Student: The target is a peptidase A2 domain-containing protein from an unclassified Paenibacillus, possibly just one domain of it. Its site is a mostly helical surface with adjoining loops.

Target sequence: MRVQKRADINFKSFEGWTPLHVAVDISLDGTIQSGGSPGEEPTEVIKYLLDNGADITILECNGKTPIDIAKDNNSQKIINFLENY

Starting 94-residue minibinder: QITLKEIKKIIEELSKDTNSLFKSISKLIAAESSSSSSEKSKLKSATKKQLNKVKNKFEKIKKAKSSDKKIKKSLKKQLRRYEFFFELYRLILN

This is the structural model for those sequences.
């Protein structure tokens, strides 16, 4: 029996979302909600996660990677950031 | 037991609060290499206060249930955000 591990950068939450999936989703959502424009999405949390071993290839329960989430959201800045990391 | 109107209001507030919290954490990460110890401490304190605000609002709706498909989707989204922020904050501020 395993106790919940803290500090696992790739922990899966509800529906298989990793921290990287959530960060990608929030970055665009927060920009639009605060009246921002495409190209203003923050990347600092995304970079932090990647620098600390976030696995960009993990699939959430619908078979989508973090890049796929960025594509679904039409976030070209985040797509470019993830592809060029 | 809370009403549908209250659930919608709290979800709207959480969306704004979690977006603000994400920005605050982004600033904290950016400050690690370039800001004074005093400025980093102020950012950490402000971020912790924002996290507690999100936590308190999530506690109000975590047992909420709705047959409305849109509300269900929004509740799941807030759950993922809550779990994300709890773990991310610990990773960064350890």

How do they meet?

Tutor: Binder helices 1 and 3 lie across a hydrophobic patch that includes target P19, V22, A23, I26 and V45, bordered by acidic residues and a loop carrying S13, F14 and W17. All the structures and binding outcomes we discuss come from computation, and none is measured.

Student: The first step edits the binder with S26→T, R80→P, E83→D and F86→E. What happens?

Tutor: Computed binding goes down, so the starting design stays. Proline at 80 still touches target F14 and W17 but loses the salt bridge to E15, and it probably strains helix 3. That may outweigh the new hydrogen bond from binder D83 to target S13.

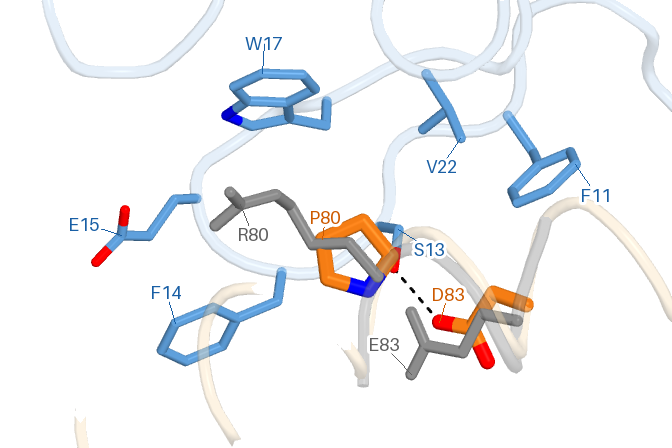
R80→P and E83→D near target S13, F14 and E15, with old side chains gray, new ones orange and target residues blue. Dashes in these pictures mark polar contacts in a single prediction; the text goes by what most predictions agree on, which may be fewer bonds.

Student: What about R80→N, E87→I and L91→M?

Tutor: This is a better predicted binder and becomes the best design so far. Binder N80 trades the salt bridge for hydrogen bonds to target S13 and the F14 backbone. Position 87 shifts from target F11 to P19, offering a nonpolar side chain to a nonpolar ring. Position 91 gives up target A7 and a backbone hydrogen bond to Y48, and rests against I9, Y48 and N52. All three edits carry forward and share the credit.

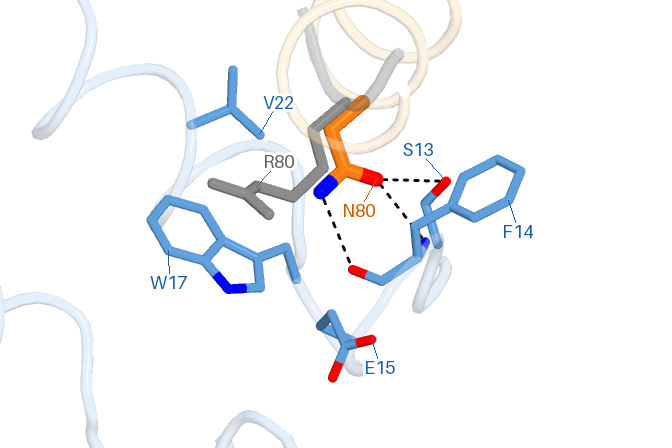
R80→N beside target S13, F14, E15 and W17.

Student: And L88→V, M91→Q and N94→R on top of that?

Tutor: The predicted effect is negative. The shorter V88 no longer reaches target V45, and Q91 keeps target Y48 but loses I9 and N52. Position 94 makes no lasting contact either way, so reduced packing is the likely cost.

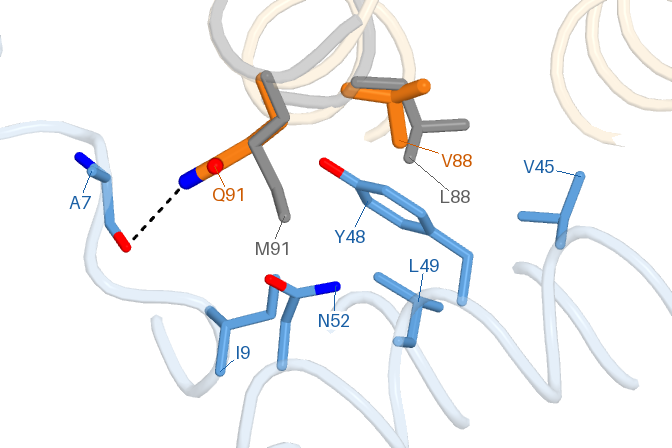
M91→Q and L88→V near target I9, V45, Y48 and N52.

Student: How do N19→S, F22→L, K76→L and F84→A fare?

Tutor: They are predicted to weaken binding. Binder F22 covers target A23, I26, S27, P42 and V45, whereas leucine reaches only I26 and V45. Alanine at 84 uncovers target A23, I26 and V45. S19 loses a hydrogen bond to target Q33, and L76 a salt bridge to target E15, so there are several plausible causes.

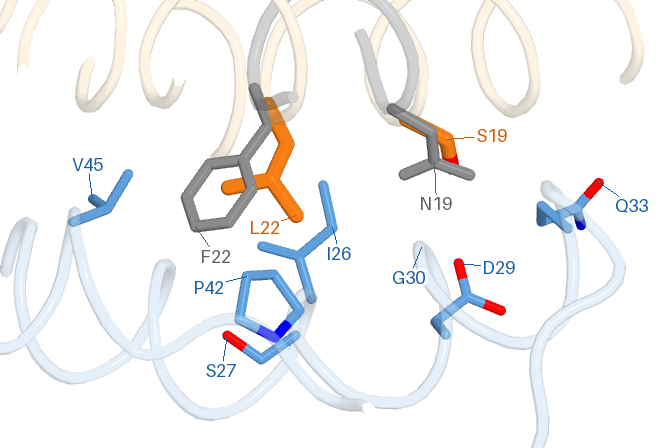
F22→L and N19→S among target I26, G30, Q33 and V45.

Student: Next come K23→L, R81→H and F84→L.

Tutor: Computed binding is about the same, and the edits are not kept. H81 lacks the arginine's salt bridges to target D25 and D29. L84 retains target P19, V22 and A23, while L23 finds target P42. New nonpolar contact may offset the losses.

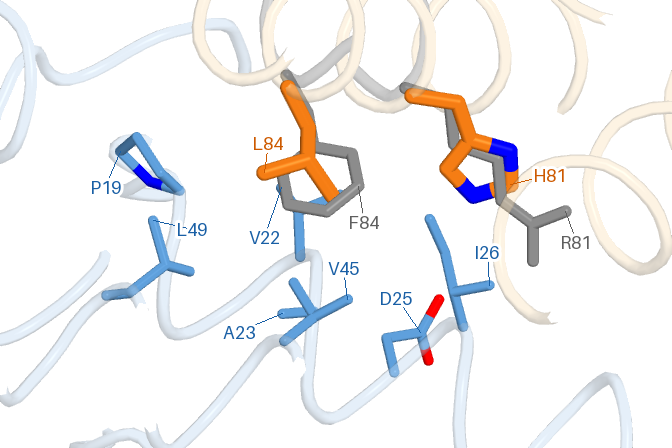
F84→L and R81→H facing target P19, V22, D25 and I26.

Student: What do F22→L, I29→Y and E83→Q do?

Tutor: The modelled interface deteriorates sharply. Leucine at 22 again loses target A23 and P42. Y29 hydrogen-bonds to target D51 but leaves E44 and V45, while position 83 still only grazes target S13. Looser packing along helix 1 is a reasonable inference.

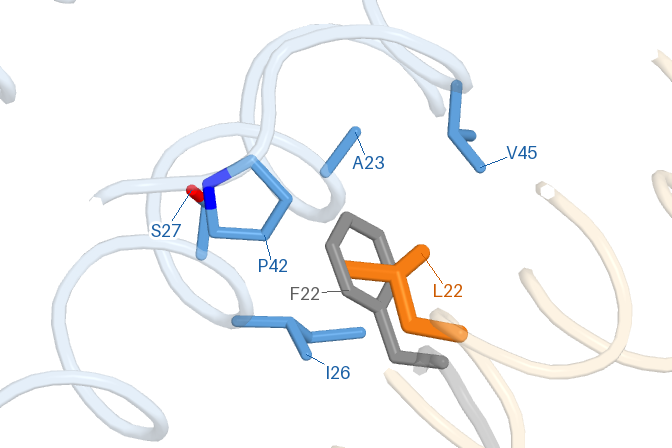
F22→L against target A23, I26, S27, P42 and V45.

Student: And K72→V, K77→R, N80→R and F84→I?

Tutor: The predicted effect is neutral, so nothing carries forward. R77 pairs with target D29 as well as D25, and R80 swaps the loop hydrogen bonds for a salt bridge to target E15. I84, however, loses target I26 and V45. Better charge pairing and reduced packing may cancel.

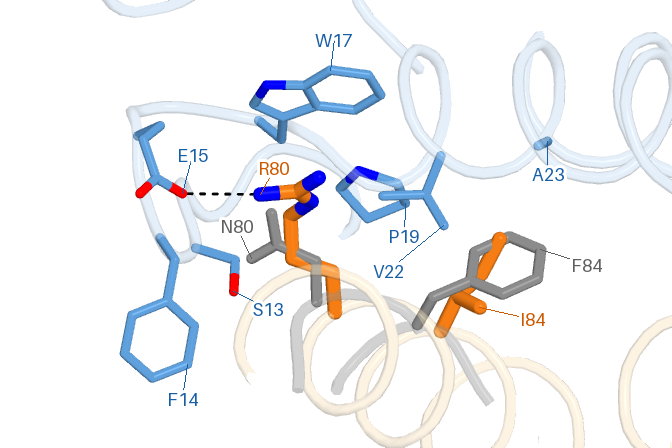
F84→I and N80→R near target E15, W17, P19 and V22.

Student: What follows from S15→T, T18→E, L79→R and N80→R?

Tutor: Computed binding holds level, and the best design so far stands. T15 drops a hydrogen bond to target Q33, and R79 leans on target F14 as leucine does. R80 again pairs with target E15, suggesting that the loop accepts either arginine or asparagine.

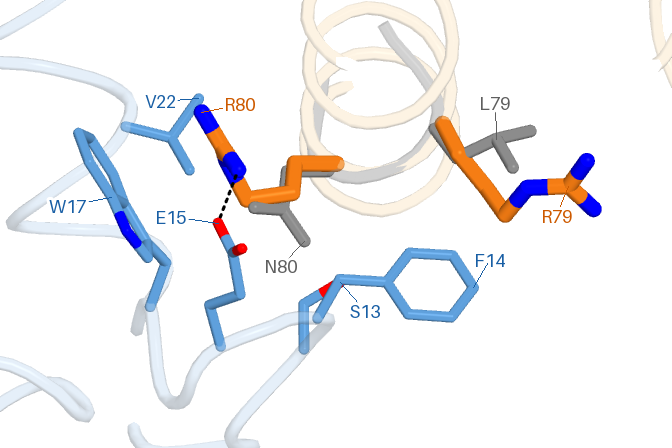
N80→R and L79→R beside target F14, E15 and W17.

Student: How about K16→R, S26→K and K77→L?

Tutor: That is a much poorer predicted binder. Serine at 26 sits against target E44, but lysine only brushes it despite the opposite charge, perhaps because it is too long to fit. L77 cannot keep the salt bridge to target D25, and binder N19 slips off target G30 and Q33.

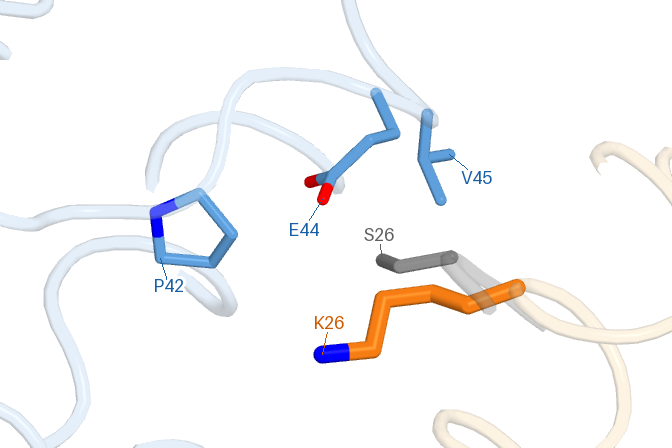
S26→K near target P42, E44 and V45.

Student: The next step combines F22→Y, S26→D, N80→Y and F84→Y.

Tutor: Computed binding goes down steeply, even though Y22 and D26 add hydrogen bonds to the target backbone. Y80 loses those to target S13 and F14. The aspartate also puts negative charge beside target E44, and Y84 brings a hydroxyl to the hydrophobic patch. Any of these could contribute.

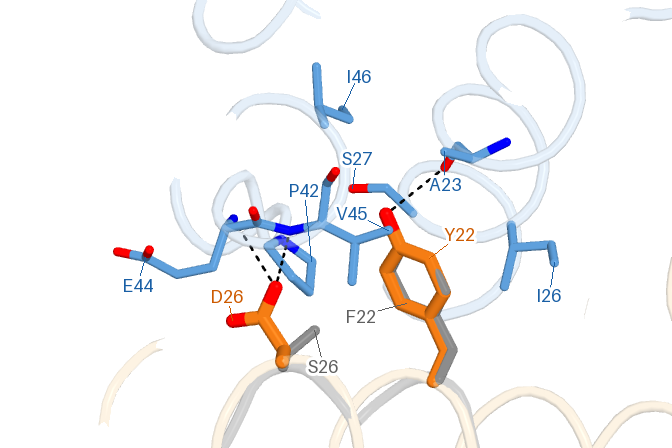
F22→Y and S26→D among target A23, P42, E44 and V45.

Student: What of N19→Y, F22→R and L79→M?

Tutor: The predicted effect is strongly negative. R22 forms a salt bridge with target E44 but abandons A23, S27 and V45, and a charge is probably a poor substitute for a ring on that surface. Y19 loses the hydrogen bond to target Q33, while M79 keeps target F14.

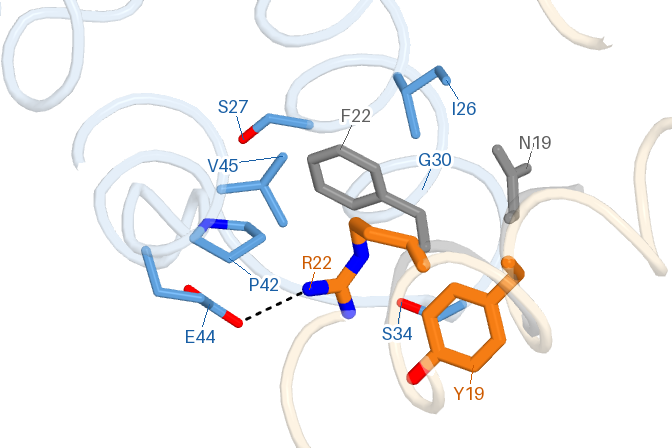
F22→R and N19→Y near target I26, G30, S34 and E44.

Student: And S26→T, I29→V, K72→I and E83→D?

Tutor: The modelled interface improves, making this the best design so far, with all four edits retained. D83 hydrogen-bonds to target S13, which the longer glutamate hardly contacts. T26 stays on target E44, V29 keeps target E44 and Y48 but loses V45, and I72 has no stable partner. The new bond may help, but it is not isolated. T26 and D83 also appear in the first step, where the other edits may mask a benefit.

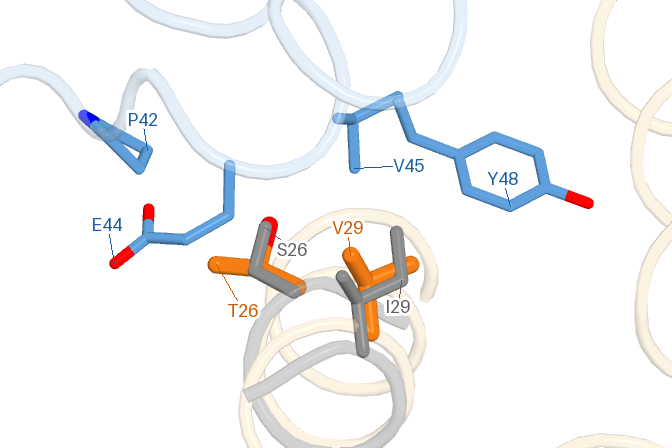
I29→V and S26→T beside target E44, V45 and Y48.

Student: From there, what do T26→I, N80→H and D83→E give?

Tutor: A poorer predicted binder. Returning to glutamate at 83 removes its hydrogen bond to target S13, consistent with the shorter acid fitting better. H80 bonds to target S13 and E15 but leaves F14. The binder's new isoleucine adds contact with target P42, apparently without making up the difference.

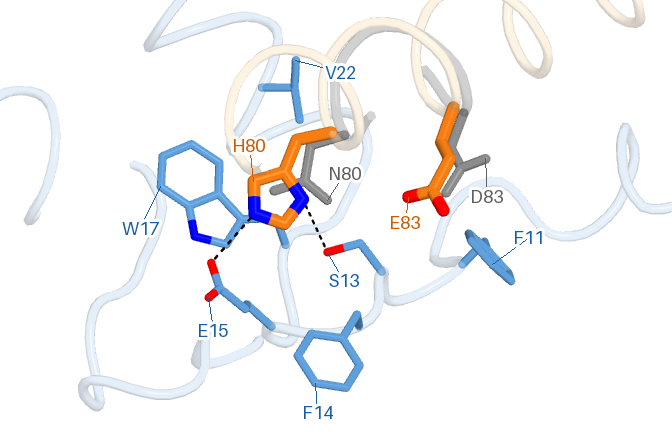
N80→H and D83→E near target S13, F14 and E15.

Student: Then F22→Y, K23→W and K76→R?

Tutor: Computed binding is essentially unchanged, so these are set aside. Y22 preserves the ring's packing and bonds to the backbone of target A23. W23 exchanges a hydrogen bond to target S34 for contact with P42, and R76 keeps the bridge to target E15. Tyrosine thus seems tolerable at 22, which points to its companion edits in the earlier drop.

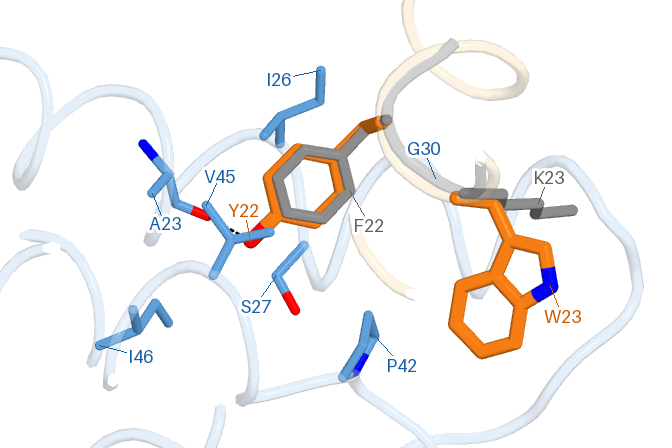
F22→Y and K23→W among target A23, I26, S27 and P42.

Student: What happens with N19→Q, T26→K, I87→A and L88→Y?

Tutor: They are predicted to weaken binding greatly. Q19 bonds to the backbone of target I26 in place of D29 and Q33. K26 leaves target E44, A87 leaves target P19, and Y88 meets target Y48. Both steps with lysine at 26 fare badly, though neither tests it alone.

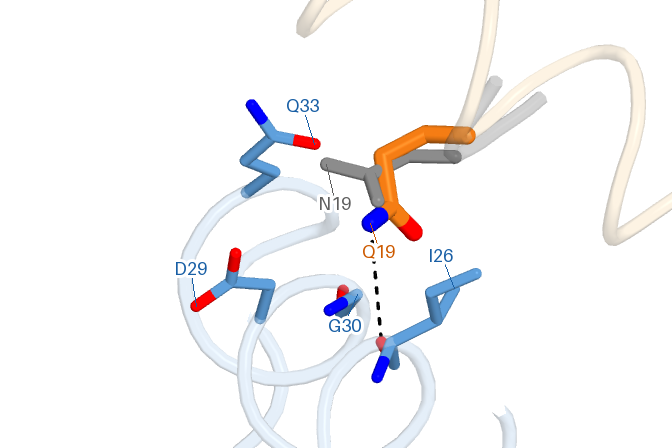
N19→Q beside target I26, D29, G30 and Q33.

Student: And with N19→S, F22→M, D83→H and I92→Y?

Tutor: The modelled interface deteriorates. S19 seems too short for the hydrogen bonds to target D29 and Q33, M22 misses target S27 and P42, and H83 loses the bond to target S13. Y92 simply keeps the contact with target Y48.

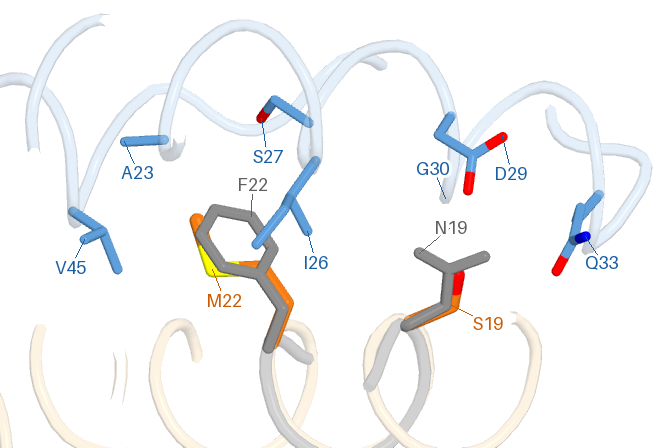
F22→M and N19→S near target I26, D29, Q33 and V45.

Student: How do N19→E, K76→R and R81→Q turn out?

Tutor: Computed binding goes down a long way. E19 loses the asparagine's hydrogen bonds and brings an acid near target D29, just as Q81 removes a salt bridge to that same residue. R76 still pairs with target E15, so charge mismatch around target D29 is the likelier explanation.

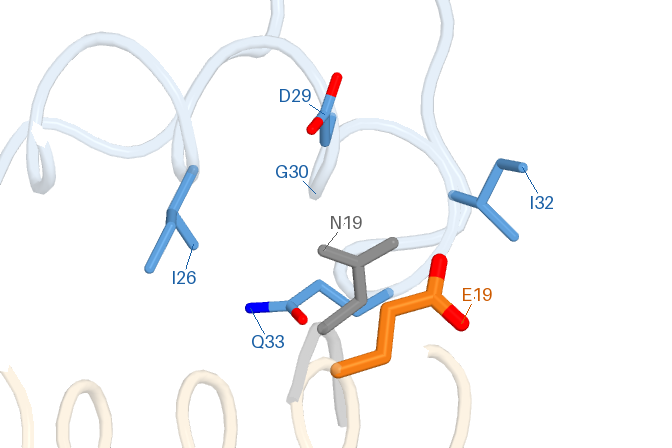
N19→E facing target D29, G30 and Q33.

Student: What about K5→E, T26→S and N80→R?

Tutor: The predicted effect is negligible, and the best design so far is unchanged. Position 5 has no lasting target contact, and serine at 26 touches target E44 more lightly than threonine. R80 once more replaces the loop hydrogen bonds with a bridge to target E15, seemingly an even trade.

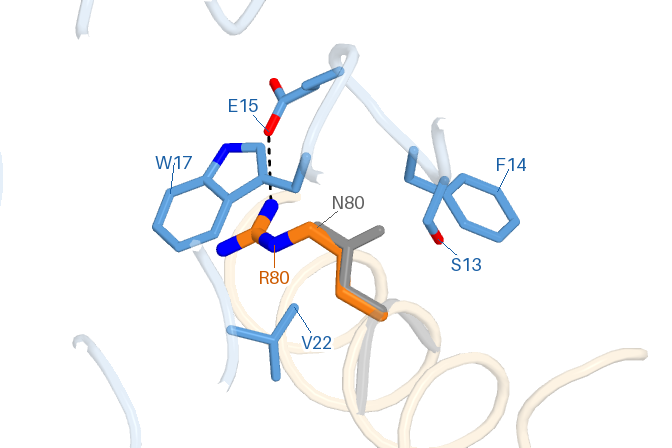
N80→R beside target S13, F14, E15 and W17.

Student: And N19→T, V29→A, A30→I and F84→H?

Tutor: The result is a far poorer predicted binder. H84 hydrogen-bonds to target S13 and the W17 backbone but leaves A23 and V45, probably covering the hydrophobic patch less well. T19 keeps only its bond to target Q33, and A29 loses target E44, although binder I30 now rests there.

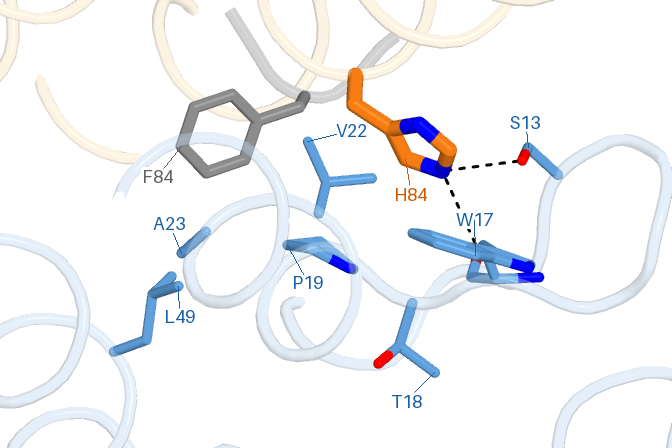
F84→H among target S13, W17, P19, V22 and A23.

Student: Which design comes out best overall?

Tutor: The one carrying S26→T, I29→V, K72→I, R80→N, E83→D, E87→I and L91→M. It is a far better predicted binder than the start, and its interface is modelled with confidence.

Final sequence: QITLKEIKKIIEELSKDTNSLFKSITKLVAAESSSSSSEKSKLKSATKKQLNKVKNKFEKIKKAKSSDKKIIKSLKKQLNRYDFFFILYRMILN

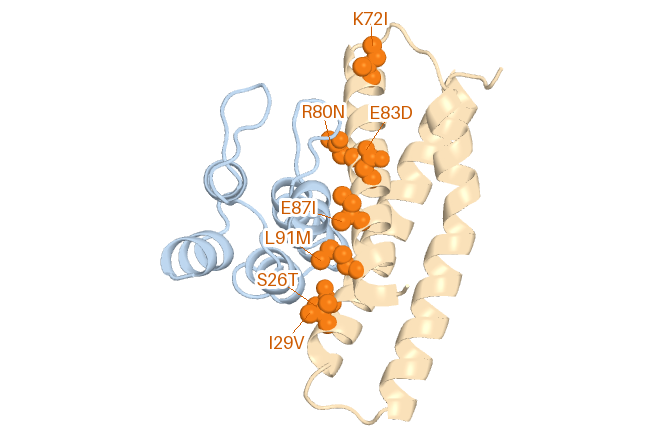
The final complex, with the target pale blue, the binder pale orange and side chains that differ from the start as orange spheres.

Student: So what does this target want from a binder?

Tutor: Every step changes several residues, so these preferences are inferred. The predictions favor a nonpolar center, with an aromatic ring at binder 22 over target I26, P42 and V45, and phenylalanine at 84 over target P19, V22 and A23, where leucine or isoleucine also seems tolerated. Binder V29, I87 and M91 extend that packing.

Around it, they favor compact polar side chains: N19 for target D29 and Q33, D83 for target S13, and threonine or serine at 26 against target E44. Asparagine or arginine at 80 suits the loop, while positive charges at binder 76, 77 and 81 meet target E15, D25 and D29.

They disfavor designs that lose the ring at 22, replace N19, put lysine or aspartate at 26, place proline at 80, or make 84 tiny or polar, even when a new hydrogen bond or salt bridge comes with the change.